# Nanobody design against UPF0342 protein PRVXT_000759

Target, UPF0342 protein PRVXT_000759 from Proteinivoraceae: MNVYDYAHKLVKAFKESDDYQQYKEVSEKIKSDSSSVKMLKDFRKKNFELQKLQMQGKEPSQEQMEQIQKLFETISLNKDIETFLMLEQRIGQTMSDIQKIIGDGIKLEFNPLEEEDASSQ

Starting nanobody, numbered sequentially rather than by an antibody scheme: QVQLVESGGGLVQAGGSLRLSCAASGFDISSPGNWWYRQAPGKEREWVAAIFGTTQDKWYADSVKGRFTISRDNAKNTVYLQMNSLKPEDTAVYYCNVLVLNESEDTRIYWGQGTQVTVSA

Backbone model:
Amino acid sequence: MNVYDYAHKLVKAFKESDDYQQYKEVSEKIKSDSSSVKMLKDFRKKNFELQKLQMQGKEPSQEQMEQIQKLFETISLNKDIETFLMLEQRIGQTMSDIQKIIGDGIKLEFNPLEEEDASSQ
Amino acid sequence: QVQLVESGGGLVQAGGSLRLSCAASGFDISSPGNWWYRQAPGKEREWVAAIFGTTQDKWYADSVKGRFTISRDNAKNTVYLQMNSLKPEDTAVYYCNVLVLNESEDTRIYWGQGTQVTVSA
Repeated sequence: MNVYDYAHKLVKAFKESDDYQQYKEVSEKIKSDSSSVKMLKDFRKKNFELQKLQMQGKEPSQEQMEQIQKLFETISLNKDIETFLMLEQRIGQTMSDIQKIIGDGIKLEFNPLEEEDASSQ
Repeated sequence: QVQLVESGGGLVQAGGSLRLSCAASGFDISSPGNWWYRQAPGKEREWVAAIFGTTQDKWYADSVKGRFTISRDNAKNTVYLQMNSLKPEDTAVYYCNVLVLNESEDTRIYWGQGTQVTVSA
């Protein structure tokens, strides 16, 4: 069995997990409700704006922070979006853990700019 | 039942320090967000500091950045605001709030009653 066969088995195991199954189920509920879709889009847009500010070393304005708090209030009324965001975060963590396992286990060590006894990831 | 109680306010001279506490009972303060606001006489309420989101990033209004520090002790169910290098313009009633997700479907945000901070010249 080659490496690609194992990669497909990994994907199959991932898709059979409880978190992934619940994520797919709640995703379909959200897709069928235009209000929920708009709310999720607004949340993702605000998160992107915050990431930009953080990278620039800036803080939100008073108006921006009030909009963010109001958005969190609105999200707290939508259990499907809460569940979706929680599951998405957990799935993302699992993917990150898998990437770390692969990266730690498979080191591509050729780098002519490093000392002979040193390698780091 | 469900309560947020601010404490730690008082009278202090300019350049001094105070530590405000916001203790929660009847619910878990740890998720997803905690805000400190303040309101001076005759002025609109403004946000001061926040912890929110899955990464629990800390944010500060420009007027207090570098002088105030927000922190949370989940074991004590308490949020703190450490205020250093206080100025007369920091004089206000300080309020905390907590936004809760995945709590009972009946409640979303809790506010305290406020604590007075007075900074004399």

All structures and outcomes below are computed predictions, and none was measured in an experiment.

## 1. D57N and W59R

The CDR2 substitutions D57N and W59R were together computed to be unfavorable relative to the starting design. The binder's Trp59 had rested against target Leu50, Gln54, Pro60 and Met65, while its Asp57 only grazed target Gln54. The variant could not be placed on the target with confidence. Exchanging a broad aromatic ring for a charged, flexible chain on this mostly nonpolar patch was the likelier cause, although D57N was not tried separately. The starting design remained the incumbent.

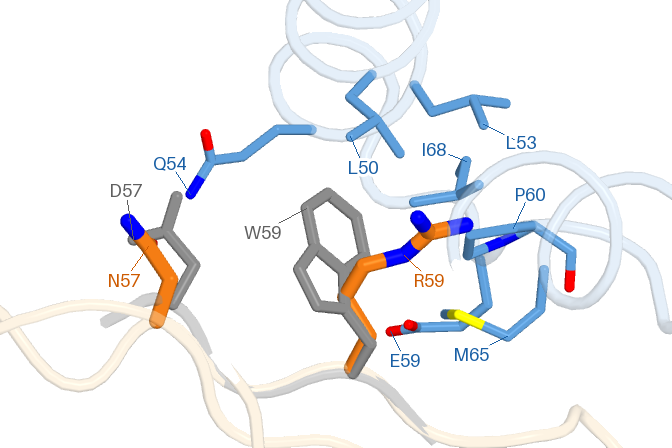
W59R and D57N near target Leu50, Gln54, Pro60 and Met65, with the variant laid onto the earlier pose; old side chains are gray, new ones orange and target residues blue. In every panel, a dashed line is a polar contact in that particular model; the text goes by what most predictions agree on, which may be fewer bonds.

## 2. T54F, L99I and I109N

Combining T54F in CDR2 with L99I and I109N in CDR3 was expected to enhance affinity. The binder's Thr54 had hardly reached target Gln89, whereas Phe54 packed against both Leu85 and Gln89. Binder Ile99 kept the contact that leucine had made with target Phe72 and added Gln69 and Glu73. Binder Asn109 gave up isoleucine's contact with target Gln69 but hydrogen-bonded to Glu73, a natural partner for an amide. Binder Ala50 also settled against target Met65.

Each substitution made chemical sense, but their contributions could not be separated. All three were carried forward.

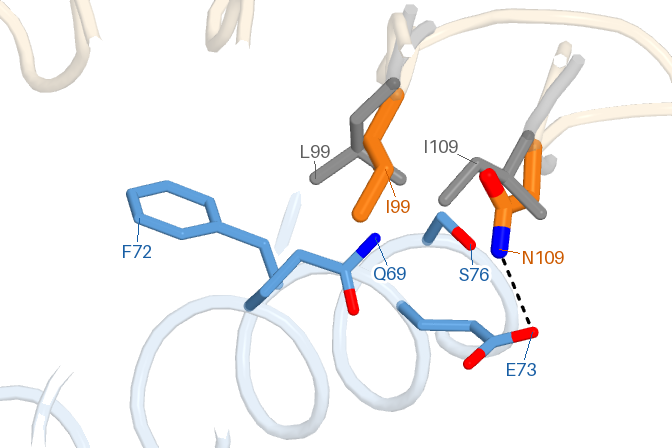
L99I and I109N beside target Gln69, Phe72, Glu73 and Ser76.

## 3. L101F

On its own, L101F in CDR3 was computed to be favorable. Leucine had touched target Ser76 and Glu82, and phenylalanine kept those contacts while extending to Ile75 and Met86. The larger ring probably covered nonpolar helical surface that leucine could not reach. This variant became the incumbent.

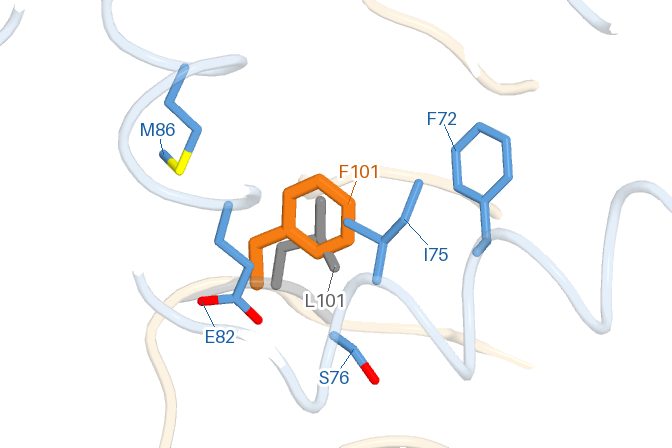
L101F among target Phe72, Ile75, Ser76, Glu82 and Met86.

## 4. G53V

G53V in CDR2 left predicted affinity essentially unchanged. Glycine had skimmed target Phe72, and valine merely brushed Gln89. Elsewhere, binder Tyr37 gained packing on target Gln69, while binder Phe101 lost target Met86. The hydrogen bonds from binder Asn102 to target Glu82 and from binder Arg108 to the backbone of target Ser76 also disappeared. The contacts did not explain why these losses cost so little. The incumbent was kept.

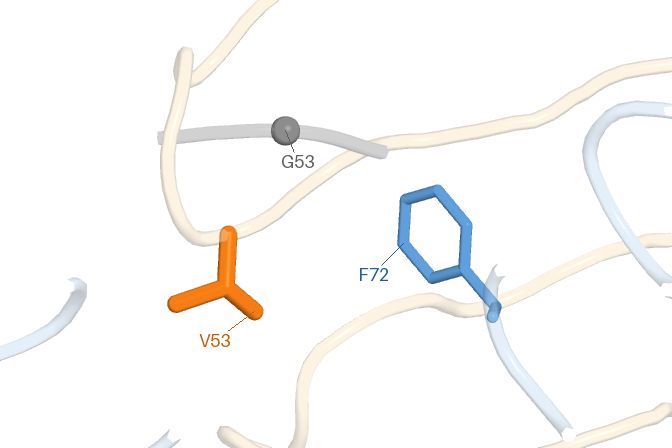
G53V next to target Phe72.

## 5. W35Q and F101K

A large reduction in affinity was expected when W35Q in CDR1 was paired with F101K in CDR3. The binder's Trp35 had lain across target Met65, Gln69 and Phe72, and its Phe101 had covered target Ile75, Ser76, Glu82 and Met86. With both rings replaced by polar chains, no reliable binding arrangement emerged. Lysine might in principle have paired with target Glu82, but losing nonpolar packing at both sites probably outweighed any such attraction. The damage could not be apportioned, and neither substitution was retained.

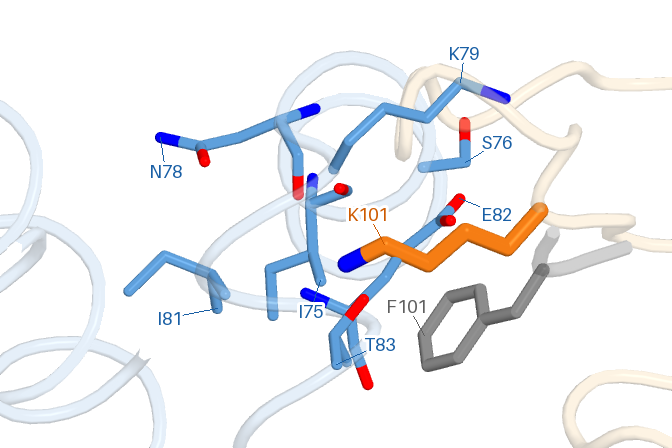
F101K near target Ile75, Ser76, Lys79 and Glu82, with the variant laid onto the earlier pose.

## 6. P32V and F101Y

P32V in CDR1 and F101Y in CDR3 were jointly computed to be unfavorable. Binder Pro32 had packed on target Phe72, but valine found no lasting contact. Binder Tyr101 left the site that phenylalanine had occupied and lay against target Lys79 instead, and the hydrogen bonds of binder Asn102 and Arg108 to the target were lost.

New packing by binder Tyr37 on target Gln69, and by binder Phe54 on target Phe43 and Phe72, evidently did not compensate. Either substitution could have prompted the rearrangement. The incumbent stayed in place.

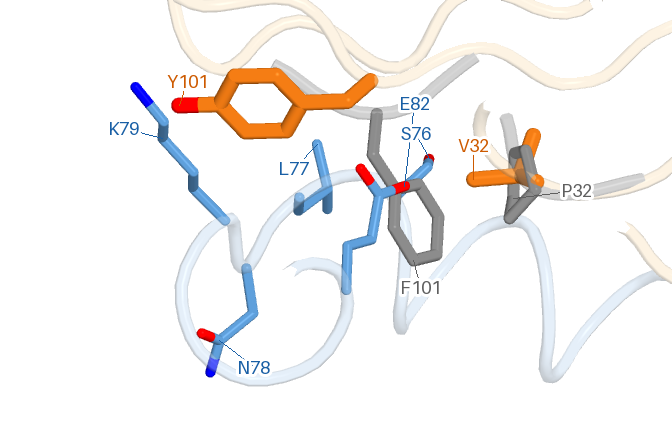
F101Y and P32V, with the old binder laid onto the new pose and target Ser76, Lys79 and Glu82 among the residues drawn.

## 7. I99L, N102S and E105S

Three CDR3 substitutions, I99L, N102S and E105S, were expected to reduce affinity. Back at binder position 99, leucine touched target Phe72 and Glu73 but missed Gln69. Binder Ser102 did not maintain the backbone hydrogen bond that asparagine had made to target Glu82, and binder Ser105 lost glutamate's marginal contact with target Lys79.

Packing also thinned elsewhere, as binder Ala50, Phe101 and Asn109 lost their packing on target Met65, Met86 and Glu73, respectively. This suggested a generally looser fit, with no single culprit identifiable. The set was discarded.

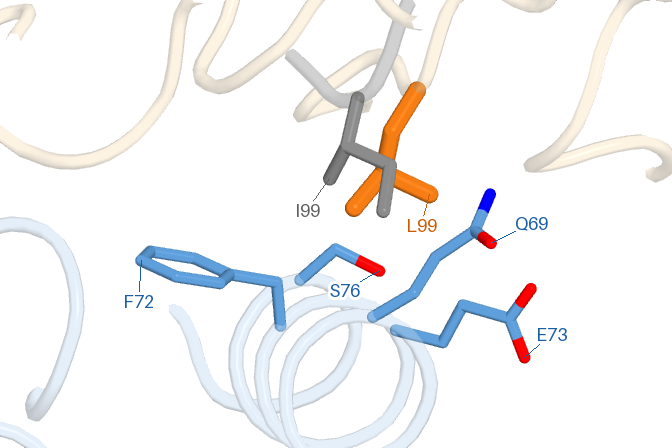
I99L facing target Gln69, Phe72, Glu73 and Ser76.

## 8. W35Y, G53A and N109M

The combination of W35Y in CDR1, G53A in CDR2 and N109M in CDR3 was computed to be strongly unfavorable. Binder Tyr35 still met target Met65 and Gln69 but, unlike tryptophan, did not reach Phe72. Binder Met109 packed on target Gln69 and Glu73 without asparagine's hydrogen bond, and binder Ala53 only grazed target Gln89. Binder Arg108 gained target Leu77 but lost its salt bridge to Glu82, and binder Phe101 slipped off target Ser76.

Since valine had been tolerated at position 53, the smaller ring at 35 and the missing amide at 109 were the more plausible causes. The incumbent was unchanged.

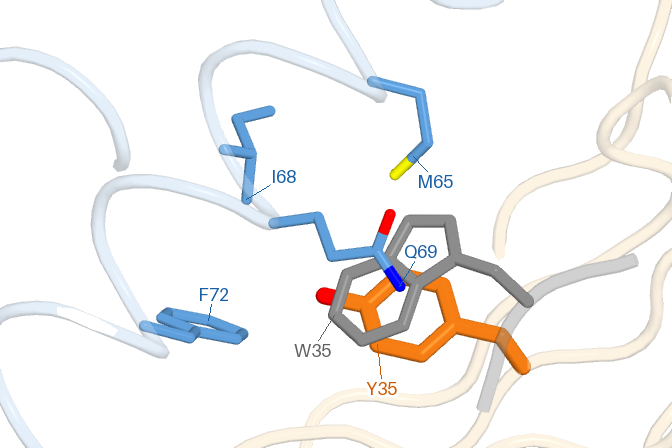
W35Y against target Met65, Ile68, Gln69 and Phe72.

## 9. F101I

The single CDR3 substitution F101I was expected to reduce affinity. Isoleucine retained target Glu82 but lost Ile75, Ser76 and Met86, and a new contact between binder Tyr37 and target Gln69 did not make up the difference. Together with the earlier leucine, this suggested that hydrophobicity alone was insufficient here and that the site rewarded the reach and flat face of a ring. Phe101 was kept.

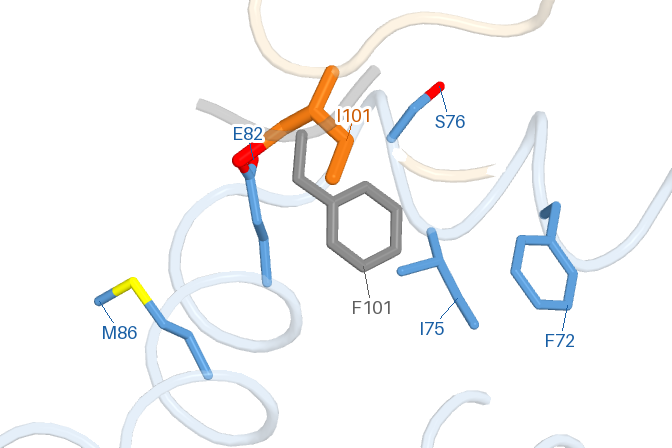
F101I with target Phe72, Ile75, Ser76, Glu82 and Met86.

## 10. G53I

G53I in CDR2 was computed to be neutral. Where glycine had barely met target Phe72, isoleucine packed on Met86, and the neighboring binder Phe54 picked up target Phe43. The added contacts brought no clear predicted benefit. As with valine, position 53 appeared to have room for a branched side chain without needing one, so the incumbent kept its glycine.

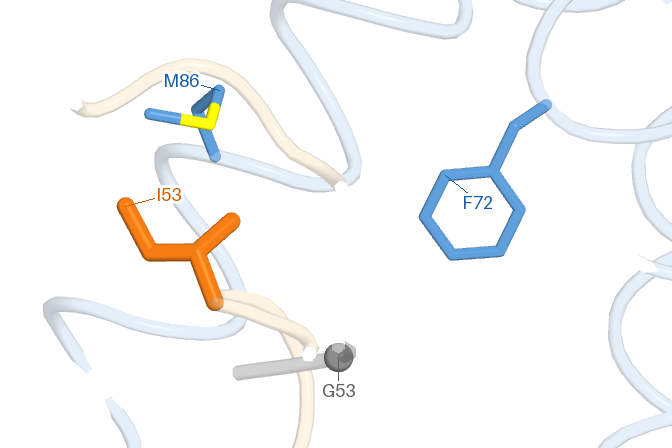
G53I near target Phe72 and Met86.

## 11. F54L, D57Q and F101Y

Affinity was expected to fall with F54L and D57Q in CDR2 plus F101Y in CDR3. Binder Phe54 had by then been spanning target Leu85, Met86 and Gln89, whereas leucine touched Phe43 and Leu85. Binder Gln57 stayed peripheral, as aspartate had been, skimming target Asn47 and Gln54. This time binder Tyr101 remained on target Ile75, Ser76 and Glu82, though it lost Met86, and binder Arg108 lost its salt bridge to target Glu82.

Tyrosine could therefore occupy the site, but its hydroxyl may have suited the nonpolar portion less well. The smaller side chain at 54 was an equally possible cause. None of the substitutions was adopted.

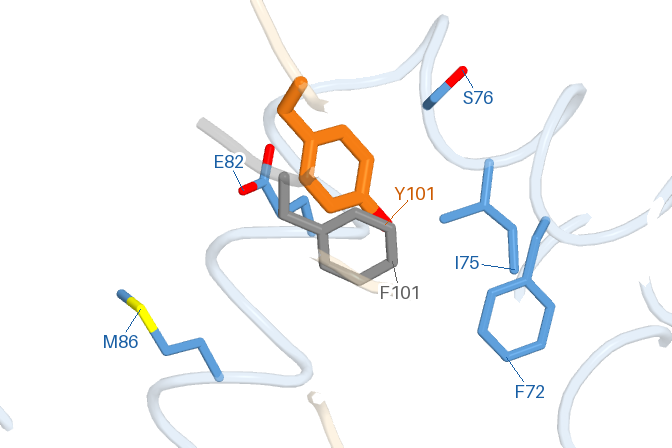
F101Y beside target Phe72, Ile75, Ser76, Glu82 and Met86.

## 12. F52L and R108K

F52L in CDR2 together with R108K in CDR3 was expected to enhance affinity. Binder Leu52 kept target Met65 and Phe72 while giving up phenylalanine's contacts with Leu50 and Ile68. Binder Lys108 preserved arginine's packing on target Ser76, its hydrogen bond to that residue's backbone and its salt bridge to Glu82, but no longer sat close to the positive charge of target Lys79.

Reduced repulsion may have helped, or leucine may have fitted more comfortably despite touching less. The contacts did not settle the question. Both substitutions entered the incumbent.

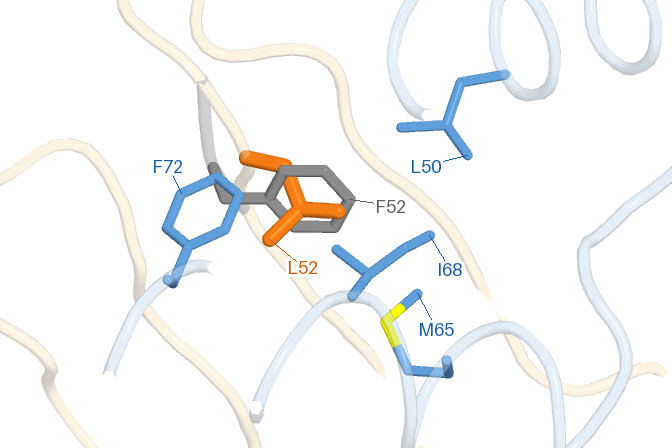
F52L among target Leu50, Met65, Ile68 and Phe72.

## 13. G33P and N102R

Introducing G33P in CDR1 and N102R in CDR3 was computed to be unfavorable. Binder Pro33 packed on target Phe72, which glycine had only brushed, but binder Pro32 lost that same contact. Binder Arg102 made no persistent contact, and asparagine's backbone hydrogen bond to target Glu82 was gone. Binder Lys108 also lost its hydrogen bond to target Ser76 and its salt bridge to Glu82.

Binder Tyr37 gained a hydrogen bond to target Gln69 and binder Leu52 reached target Ile68, but the weakened CDR3 attachment apparently mattered more. The pair was dropped.

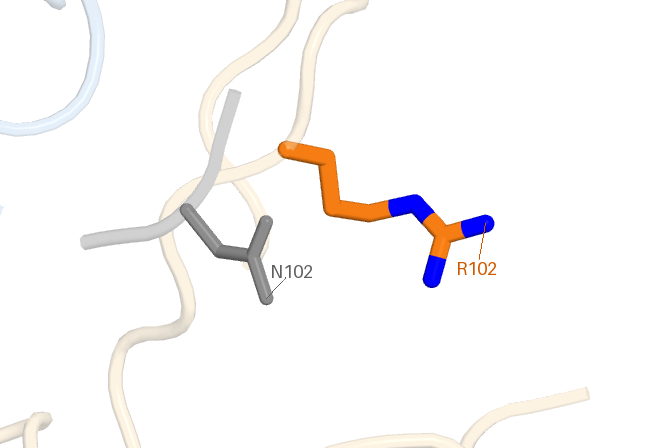
N102R, with the old binder laid onto the new pose and no target residue close enough to be drawn.

## 14. G33K, G53Y and F54I

G33K in CDR1, with G53Y and F54I in CDR2, was expected to reduce affinity sharply. Both binder glycines had sat at the edge of target Phe72, and binder Phe54 had covered target Leu85, Met86 and Gln89. No dependable complex was predicted for the variant, so its contacts could not be assessed. Lysine and tyrosine may have crowded the space around target Phe72, while isoleucine removed an aromatic packing surface. The incumbent stood.

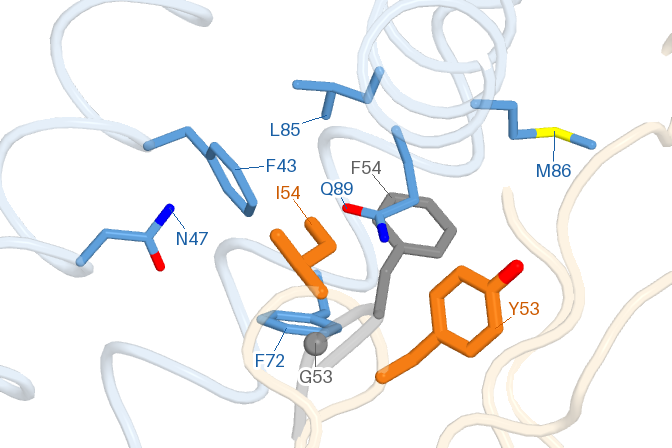
F54I and G53Y near target Phe43, Phe72, Leu85, Met86 and Gln89, with the variant laid onto the earlier pose.

## 15. P32F, F54Y and W59A

P32F in CDR1, combined with F54Y and W59A in CDR2, was computed to be highly unfavorable. Binder Phe32 did not hold proline's contact with target Phe72, although binder Tyr54 matched phenylalanine's packing on target Leu85, Met86 and Gln89. Binder Ala59 retained only target Pro60, losing Leu50 and Gln54. Binder Lys108 again lost its polar links to target Ser76 and Glu82.

New contacts from binder Tyr37 to target Gln69 and from binder Leu52 to target Leu50 did not rescue the variant. Removal of the tryptophan ring was a likely contributor, consistent with step 1, but it was not isolated. These substitutions were left out.

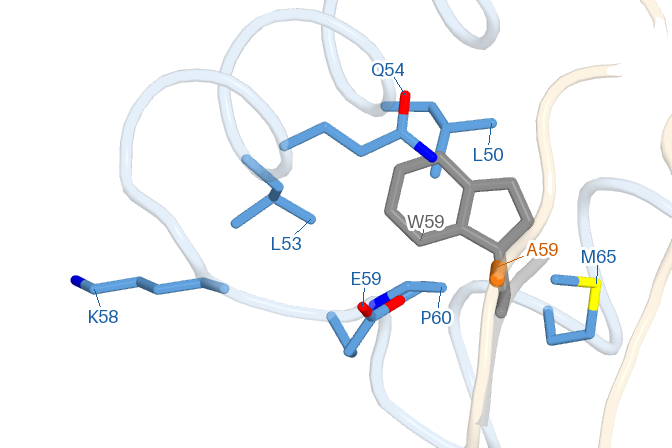
W59A facing target Leu50, Leu53, Gln54, Pro60 and Met65.

## The final design

The best design overall came from step 12: QVQLVESGGGLVQAGGSLRLSCAASGFDISSPGNWWYRQAPGKEREWVAAILGFTQDKWYADSVKGRFTISRDNAKNTVYLQMNSLKPEDTAVYYCNVIVFNESEDTKNYWGQGTQVTVSA

It carried F52L, T54F, L99I, L101F, R108K and I109N, and was expected to have much higher affinity than the starting nanobody. Its interface was predicted with moderate confidence.

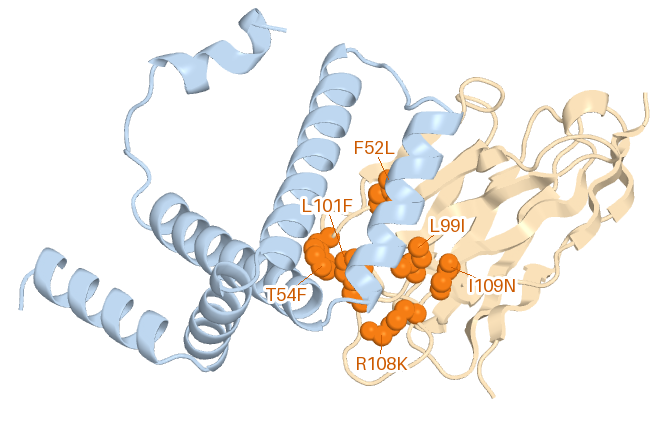
The final complex, with the target pale blue, the binder pale orange and the side chains that differ from the start shown as orange spheres.

## What the target wants from a binder

The predictions favored broad nonpolar coverage of the target's helices. Binder Trp35, Leu52 and Ile99 gathered around target Phe72 and its neighbors, joined by Pro32, while binder Trp47 and Trp59 covered the region around target Pro60. Binder Phe54 lay on target Leu85, Met86 and Gln89, and binder Phe101 spanned target Phe72, Ile75, Ser76 and Glu82. The clearest preference was for phenylalanine at 101, which outperformed leucine and isoleucine in single substitutions. Most other preferences rested on combined changes.

Around this packing, the favored design supplied polar partners. Binder Lys65 and Lys108 paired with target Glu59 and Glu82, and binder Asn97 and Asn109 hydrogen-bonded to target Gln69 and Glu73. The backbones of binder Tyr60 and Asn102 engaged target Glu59 and Glu82, and binder Glu103 bonded to target Lys79 and Thr83.

The predictions argued against shrinking the binder's rings at 35, 54, 59 and 101 or replacing them with polar chains, and every variant that replaced its Pro32, Gly33 or Asn102 lost ground. Extra bulk was not reliably rewarded: valine and isoleucine at binder position 53 were neutral, and the favored design had the smaller leucine at 52.